# Side-chain edits in a minibinder against a DMP19 domain protein

The binder covers a largely helical surface of a DNA mimic protein from Vibrionaceae, the DMP19 C-terminal domain-containing protein. Aromatic and aliphatic side chains lie among many acidic ones on this surface, and loops border it. All structures and binding effects described here are computational predictions, with no experimental measurements behind them.

Target sequence (possibly one domain of the protein): MKELIEKHKQGDLSDSDLIYCVYEFLFSKTMRDTEFSCLSESERHLFYTLALEGQVLNGGFYQYFDSCDGDNIFHAIEGFEVIGLRSAKKIAMKTLLLFQNSSPSMNEDVRREQLQGLTVKDFGVLQTLSHEFADLESENAKLFVRFIYSLS

Starting binder, 66 residues: MDFLEDLYDELKHMPSSEAISILYRKYDDYRNNNDDDDDDDVDKKFKRFIDAFRWRQAYRKRRERR

Structure prediction before any mutation:
């Protein structure tokens, strides 16, 4: 982590490059230790929020909720608050309203069934929220970088 | 179990769409040959690896916008 921050300070990494390297570093820690106990609380906030961002930027909130990363939606919402990503948090919370009792399941199989119950109108709302999230990319990158620096 | 980590390290050097296709095939092969009730950790790892390659695709799109 500190080595990546130093490279970014020297101009050797862009904001996007730093975020990419940090995600890969965090993922690698969880891959070789299958328990998230190897991540600090701040690292978990960062990992859950970056995982959501990547899925949404790749295939929208539908892809996020259809993936196992979607198990962690409530952790990601908490992480957005801690990191200071207010607009991202608001958008993520609006996606909850599309689910019964504003409660997407933390179980992937149950959540996939919930997604199948959405109407065409609901999918349209989800798509709109995905575009709104994507519009925040540059703003979010700056706040992610600021938070990454605070971990050193 | 450790074969999954070696697989990930090999796959990260190829295009992410190809890596995802290989992971789905390997997962299907594993499930067909290992009908063991204790496979929940393996299933989770495959799905997490697929998610990681999807994440990498989003990052590649970011770099292309520079």
């Amino acid at each position: 982590m500190k080595e990546l921050i130093e490279k970014h300070k020297q101009g050797d990494l862009s904001d996007s490059d730093l975020i990419y390297c940090v995600y890969e570093f965090l993922f690698s820690k969880t891959m070789r230790d299958t328990e998230f106990s190897c991540l600090s609380e701040s690292e978990r906030h960062l990992f859950y929020t970056l995982a959501l961002e990547g899925q949404v930027l790749n295939g929208g909130f539908y892809q996020y909720f259809d993936s196992c990363d979607g198990d962690n939606i409530f952790h990601a919402i908490e992480g957005f608050e801690v990191i200071g990503l207010r607009s991202a948090k608001k958008i993520a919370m609006k996606t909850l309203l599309l689910f019964q009792n504003s409660s997407p399941s933390m179980n992937e199989d149950v959540r996939r069934e919930q997604l199948q119950g959405l109407t065409v109108k609901d999918f349209g709302v989800l798509q709109t929220l995905s575009h709104e999230f994507a519009d925040l990319e540059s703003e979010n990158a700056k706040l992610f970088v600021r938070f990454i620096y605070s971990l050193s | 179990m450790d074969f999954l980590e070696d697989l990930y390290d090999e796959l990260k050097h190829m295009p992410s769409s190809e890596a995802i296709s290989i992971l789905y095939r390997k997962y299907d092969d594993y499930r067909n040959n290992n009908d063991d009730d204790d496979d929940d950790d393996v299933d989770k790892k495959f799905k997490r690896f697929i998610d990681a390659f999807r994440w990498r695709q989003a990052y590649r799109k970011r770099r292309e916008r520079r």

The binder's third helix runs across the target's Tyr20, Phe27 and Asn58, while its first helix reaches the loop bearing the target's Met31 and Arg32. Every edit is in the binder. Each design is made from and compared with the template, the best design up to that point.

## 1. Y59I and R65L

This pair is disfavored by the calculation and is dropped. Near the end of the third helix, Tyr59 lies against the target's Ser16, Asp17 and Tyr20 and hydrogen-bonds to Asp17. Isoleucine, shorter and without a hydroxyl, keeps only the Tyr20 contact. Leu65 also gives up the arginine's salt bridge to the target's Glu137, so either loss could be responsible.

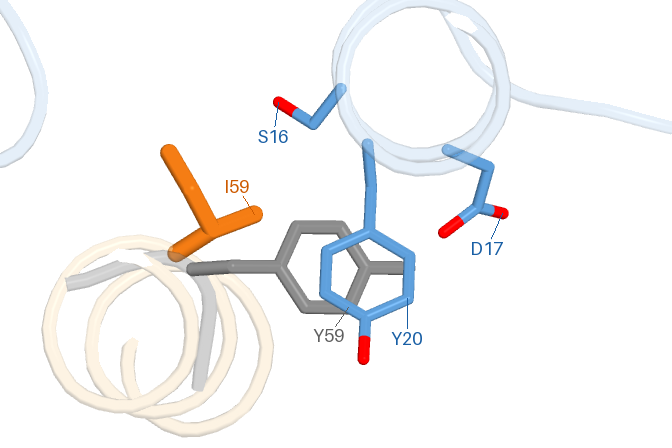
Y59I beside the target's Ser16, Asp17 and Tyr20, with the old side chain in gray, the new one in orange and target residues in blue. Throughout, dashed lines are the polar contacts of just the one model drawn; the text counts only contacts that most of the models share.

## 2. R63Y

The calculation is indifferent to R63Y, and the template stands. Arg63, near the binder's C-terminus, forms a salt bridge with the target's Asp17. Tyrosine instead hydrogen-bonds to that residue's side chain and backbone, suggesting that a neutral donor can serve as well as a positive charge here.

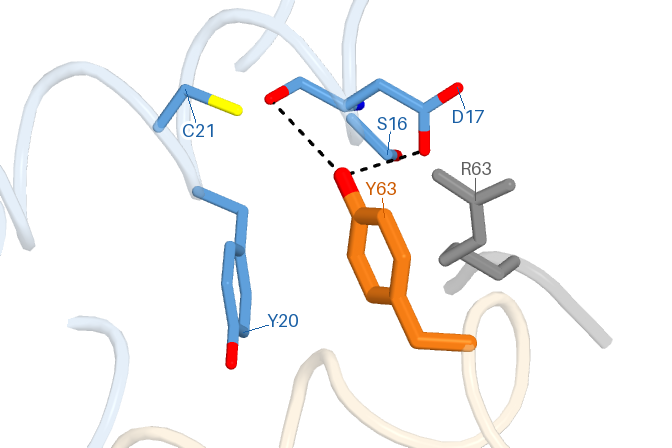
R63Y, with the old binder laid onto the new pose, near the target's Ser16, Asp17, Tyr20 and Cys21.

## 3. K44A and F49Y

Together these third-helix edits are disfavored, and neither is kept. Alanine removes the salt bridge from Lys44 to the target's Asp71. Tyr49 touches the target's Phe27 and Met31 as phenylalanine does, but brings a hydroxyl to a nonpolar patch. Either change could carry a cost, as could the lost hydrogen bond from the backbone of binder Arg54 to target Asn58.

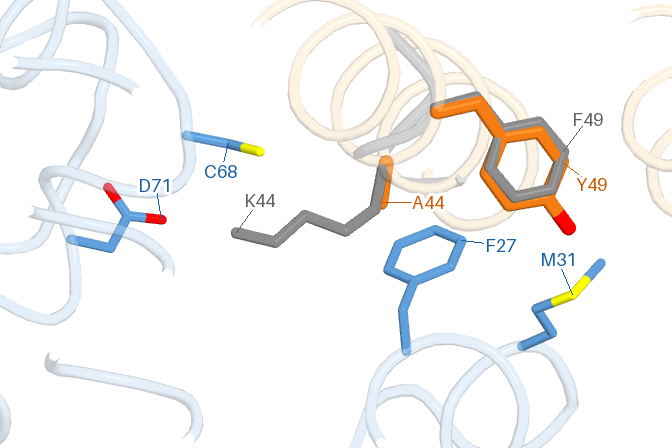
F49Y and K44A with the target's Phe27, Met31, Cys68 and Asp71.

## 4. E5I and R54E

The calculation disfavors this design, which is discarded. In the template, Glu5 of the first helix rests against the target's Arg32, and the backbone of Arg54 hydrogen-bonds to the target's Asn58. The edited binder cannot be placed reliably, so its contacts are unknown. Removing an acid beside an arginine and adding one near an acidic surface are both plausible liabilities.

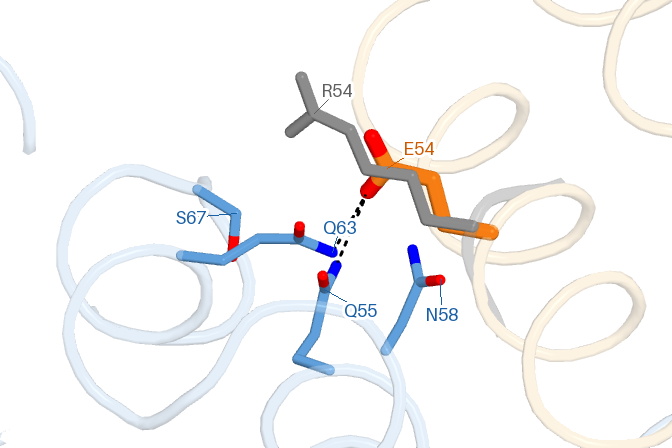
R54E near the target's Gln55, Asn58, Gln63 and Ser67.

## 5. D41I and K45R

This combination is favored by the calculation and becomes the template. Lys45, early in the third helix, leans on the target's Thr34, whereas arginine hydrogen-bonds to the backbone of the target's Met31. Its guanidinium group is well suited to the exposed carbonyls of a loop. Position 41 makes no lasting target contact with either residue, but losing its negative charge may also help, so the credit cannot be assigned.

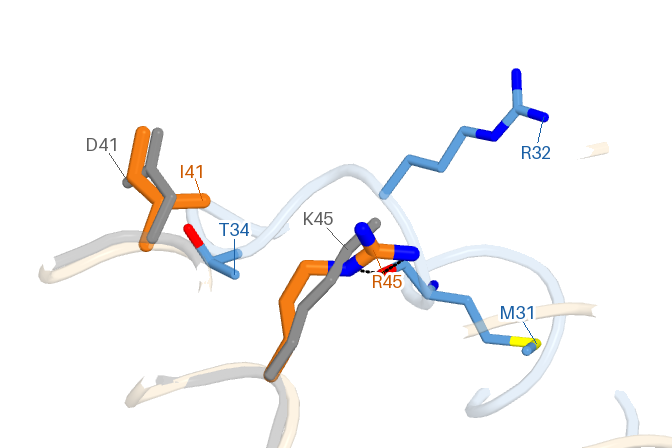
K45R and D41I with the target's Met31, Arg32 and Thr34.

## 6. Q57M and R62E

The calculation has no clear preference, so the template is retained. Met57 only grazes the target's Asn58, to which glutamine hydrogen-bonds. Glu62 gives up the arginine's salt bridges, made in the starting design with the target's Glu53 and Glu137, and puts a like charge near Glu137. These changes look costly, and the contacts do not explain why they are tolerated.

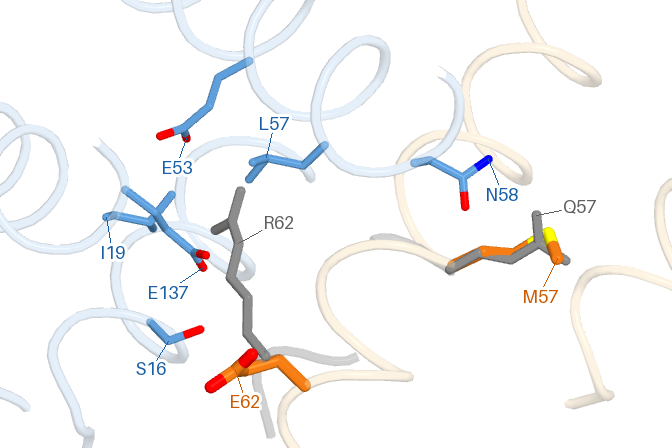
R62E and Q57M with target residues including Glu53, Leu57, Asn58 and Glu137.

## 7. W55Y

The calculation favors W55Y, and it is carried forward. At the center of the interface, Trp55 sits among the target's Ile19, Tyr20, Tyr23, Ala51 and Gly54 and hydrogen-bonds to the backbone of Leu50. Tyrosine loses that bond but nestles against the target's Tyr20, Tyr23, Leu50 and Gly54.

Nearby, the binder's Arg54 gains a hydrogen bond to the target's Gln55, and binder Asp51 now bonds to Gln55 through its side chain rather than its backbone. The gain belongs to this one edit, perhaps because the smaller ring lets the helix settle more comfortably.

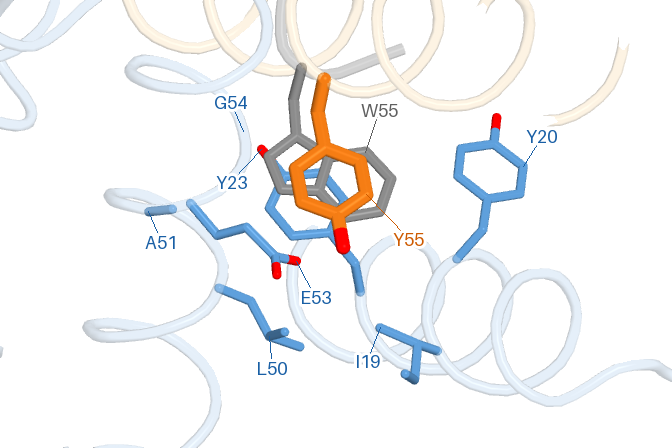
W55Y among target residues including Tyr20, Tyr23, Leu50 and Gly54.

## 8. E5D and Y59N

These edits are disfavored by the calculation and left behind. Asp5 preserves the salt bridge to the target's Arg32 but loses the longer glutamate's close fit against Met31 and Arg32. Asn59 touches only the target's Tyr20, with no bond to Asp17. Both replacements seem too short for their sites, though their effects cannot be separated.

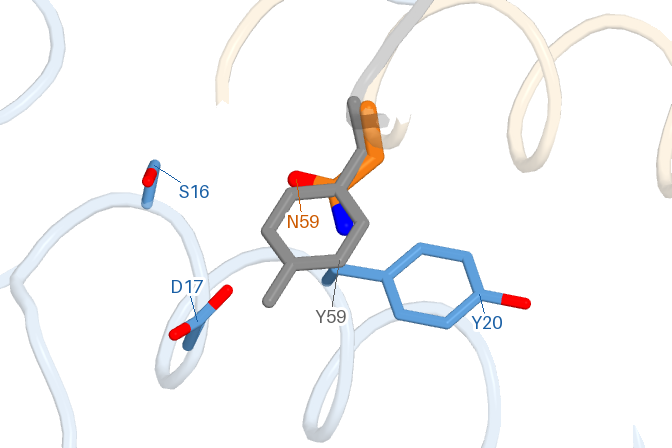
Y59N with the target's Ser16, Asp17 and Tyr20.

## 9. D40E

D40E is neither favored nor disfavored, and it is not adopted. Position 40, near the start of the third helix, stays clear of the target with either acid. Hydrogen bonds from binder Asp51 and Arg54 to target Gln55 shift or disappear without evident consequence, which cautions against reading much into those bonds.

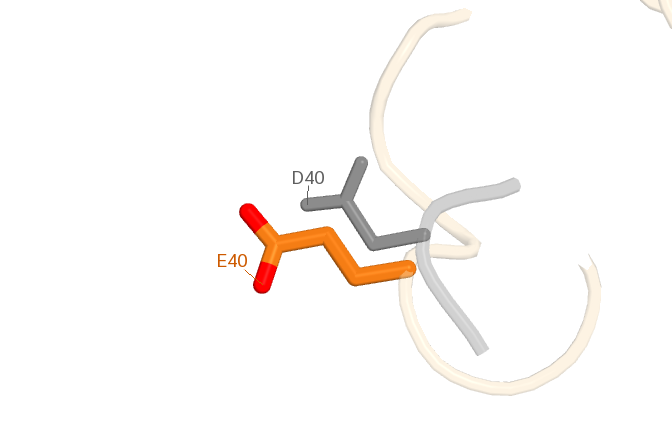
D40E, with no target residue close enough to be drawn.

## 10. F49L and D51S

Favored by the calculation, this design becomes the template. Asp51 hydrogen-bonds to the target's Gln55 but presses its negative charge against the target's Asp69. Serine keeps the Gln55 bond and hydrogen-bonds to Asp69 as well, replacing a likely repulsion with an attraction. Leu49 maintains the nonpolar contact with the target's Phe27, and binder Tyr55 gains a hydrogen bond to target Glu53. Serine offers the clearer explanation, but neither edit is tested alone.

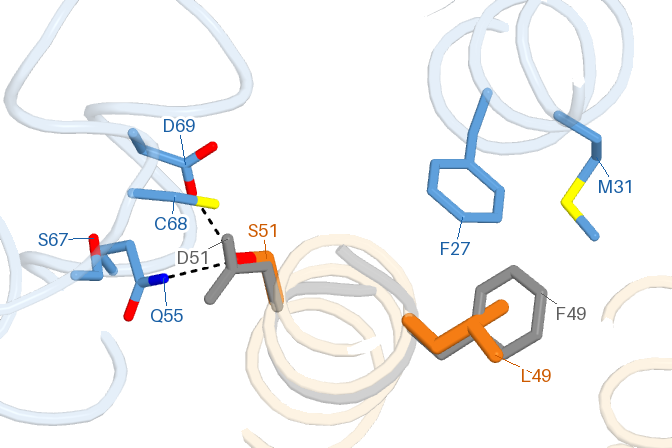
D51S and F49L with target residues including Phe27, Met31, Gln55 and Asp69.

## 11. F3Y and R56I

The calculation rates this pair level with the template, which stays. Position 3 in the first helix does not engage the target with either ring. Ile56 lies against the target's Tyr20 as arginine does, suggesting that hydrocarbon is enough for this contact. Binder Lys12 gains a salt bridge to target Glu24, while binder Tyr55 loses its bond to target Glu53.

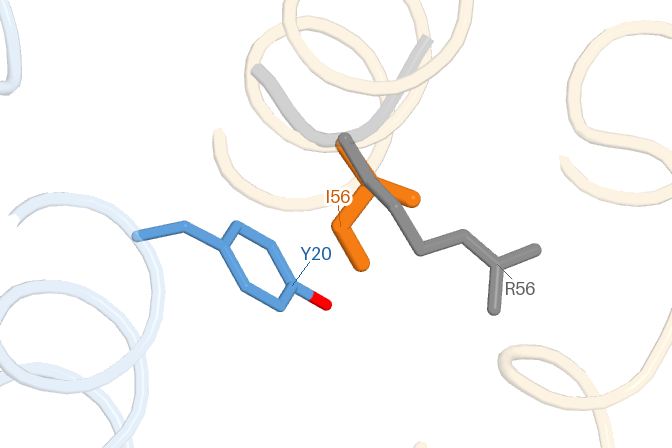
R56I beside the target's Tyr20.

## 12. D43A and R63K

Neither design is preferred when this one is compared with the template, so the edits are set aside. Position 43 in the third helix has no persistent target partner before or after. Lys63 forms a salt bridge with the target's Asp17, which the template's arginine only brushes. An ion pair at this edge may be too exposed to water to add much.

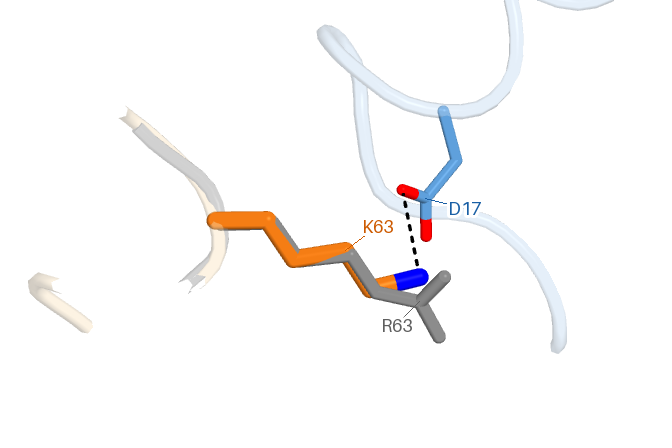
R63K beside the target's Asp17.

## 13. Y24K and R60V

The calculation is neutral on these edits, and the template is unchanged. Position 24 lies in the second helix and position 60 in the third. Neither holds a target contact before or after editing, which fits the lack of an overall effect.

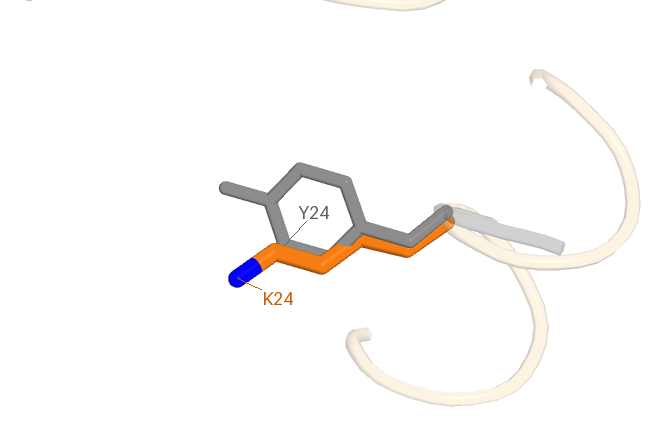
Y24K, with no target residue near enough to be shown.

## 14. L4M and L49E

This design is strongly disfavored by the calculation and is discarded. Glu49 puts a carboxylate against the target's Phe27 and Met31, where leucine offers Phe27 a nonpolar partner. Shielding a charge from water there is probably costly. In the first helix, Met4 loses leucine's faint touch on the target's Met31, and binder Glu5 lets go of target Met31 and Arg32. The glutamate at 49 is the likelier cause, although it is not isolated.

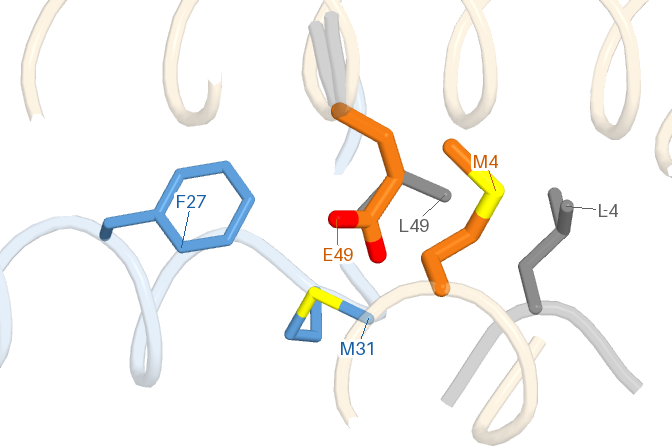
L49E and L4M with the target's Phe27 and Met31.

## 15. S51I and R56V

The calculation disfavors the pair, and the template remains. Ile51 fits against the target's Gln55, Ser67 and Asp69 but cannot make serine's hydrogen bonds. Binder Lys47 also loses its close fit with target Cys68 and Glu108. Val56 keeps the contact with the target's Tyr20, as isoleucine does in design 11, so suspicion falls mainly on the nonpolar side chain in the polar site around position 51.

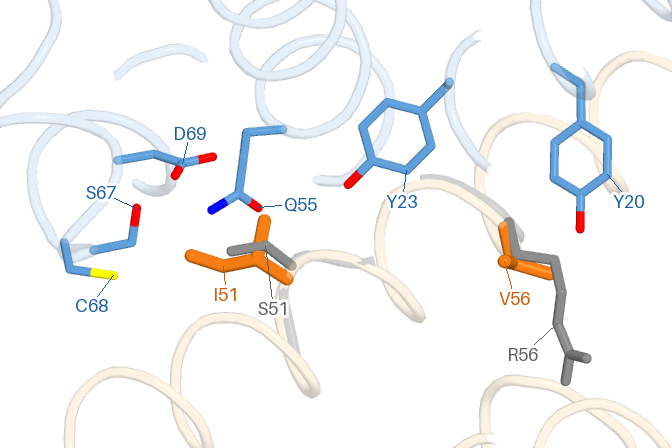
S51I and R56V with target residues including Tyr20, Gln55, Ser67 and Asp69.

## 16. R56I

On its own, R56I draws no preference from the calculation and is not retained. Isoleucine again takes over the contact with the target's Tyr20. As in design 11, binder Lys12 pairs with target Glu24 and binder Tyr55 loses its bond to target Glu53. The arginine's charge appears dispensable, perhaps because the lysine compensates.

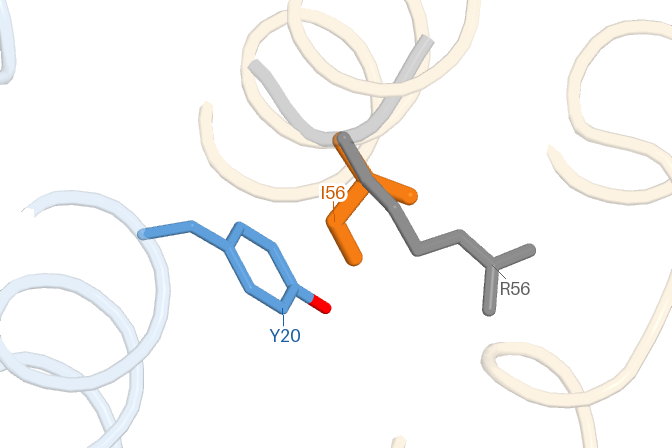
R56I against the target's Tyr20.

## 17. I41V and R63Q

The result is essentially a tie, leaving the template in place. Val41, like isoleucine, stays away from the target. Gln63 hydrogen-bonds to the target's Asp17, where arginine makes only glancing contact. As with tyrosine and lysine at this position, engaging Asp17 brings no evident predicted gain.

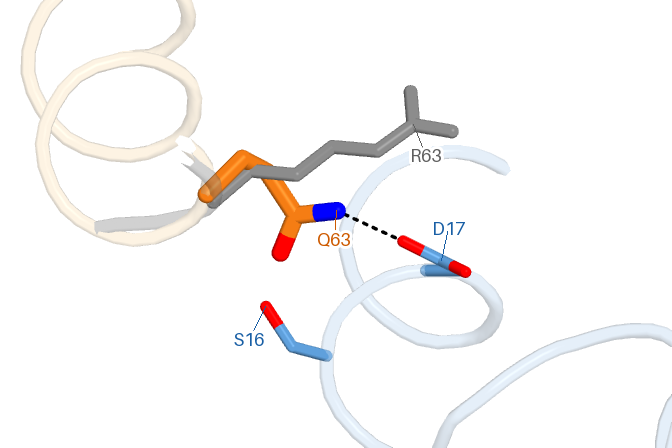
R63Q near the target's Ser16 and Asp17.

## 18. D2Q and Y59F

These edits are disfavored by the calculation and are not kept. Phe59 preserves the ring's contacts with the target's Ser16, Asp17 and Tyr20 but lacks the hydroxyl that bonds to Asp17. At the binder's N-terminus, Gln2 gives up aspartate's salt bridge and scarcely reaches the target's Arg32. Binder Tyr8 also loses its hydrogen bond to target Glu24. Every replacement of Tyr59 loses the Asp17 bond and is disfavored, which suggests that the hydroxyl matters, though each comes with a second edit.

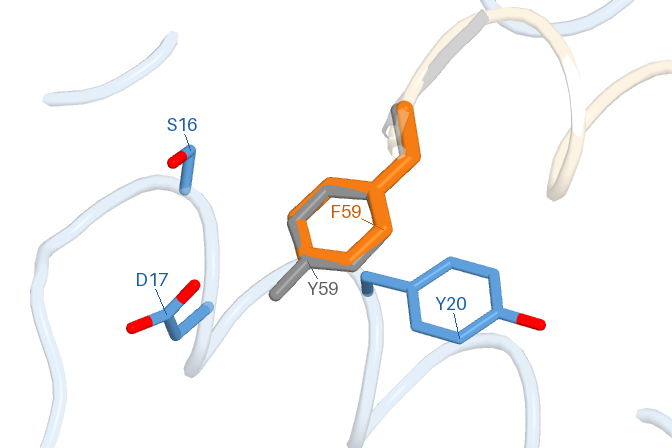
Y59F with the target's Ser16, Asp17 and Tyr20.

## The resulting binder

Design 10 is the best overall, carrying D41I, K45R, F49L, D51S and W55Y. The calculation strongly favors it over the starting binder and predicts its interface with confidence.

Final sequence: MDFLEDLYDELKHMPSSEAISILYRKYDDYRNNNDDDDDDIVDKRFKRLISAFRYRQAYRKRRERR

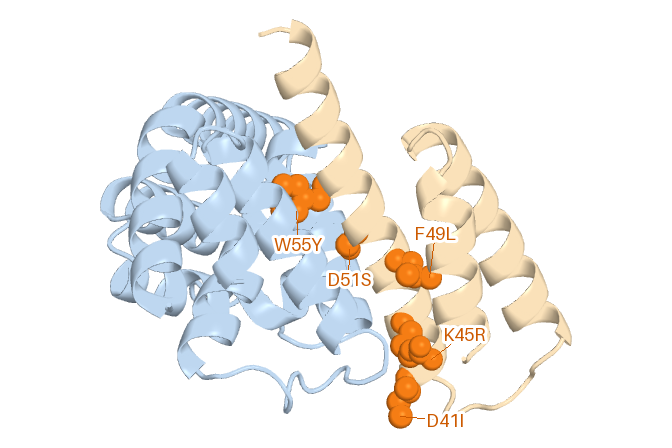
The whole final complex, with the target in pale blue, the binder in pale orange and side chains that differ from the start as orange spheres.

## What the predictions favor on this target

The third helix carries most of the interface. At its center, the predictions favor tyrosine over tryptophan at binder position 55, against the target's Tyr20, Tyr23, Leu50 and Gly54. This is the only gain traced to a single edit.

The other preferences are inferred from paired edits. Binder position 59 appears to need tyrosine, with a ring for the target's Tyr20 and a hydroxyl for Asp17. Position 51 suits a small, neutral hydrogen-bond donor such as serine, facing the target's Gln55 and Asp69. Position 49 suits a nonpolar side chain such as leucine against the target's Phe27.

Around this core, the favored binder uses Arg45 to reach the backbone of target Met31, Lys44 to pair with target Asp71, and Asp2 and Glu5 to pair with target Arg32. Binder Tyr8, Lys47 and Arg48 also contribute contacts but are never edited. Positions 56 and 63 tolerate varied side chains, and extra bonds from position 63 bring no clear predicted benefit.

The predictions argue against a charge beside the target's Phe27 and Met31, an acid or a bulky nonpolar group facing its Asp69, and removing or shortening the binder acids that meet its Arg32.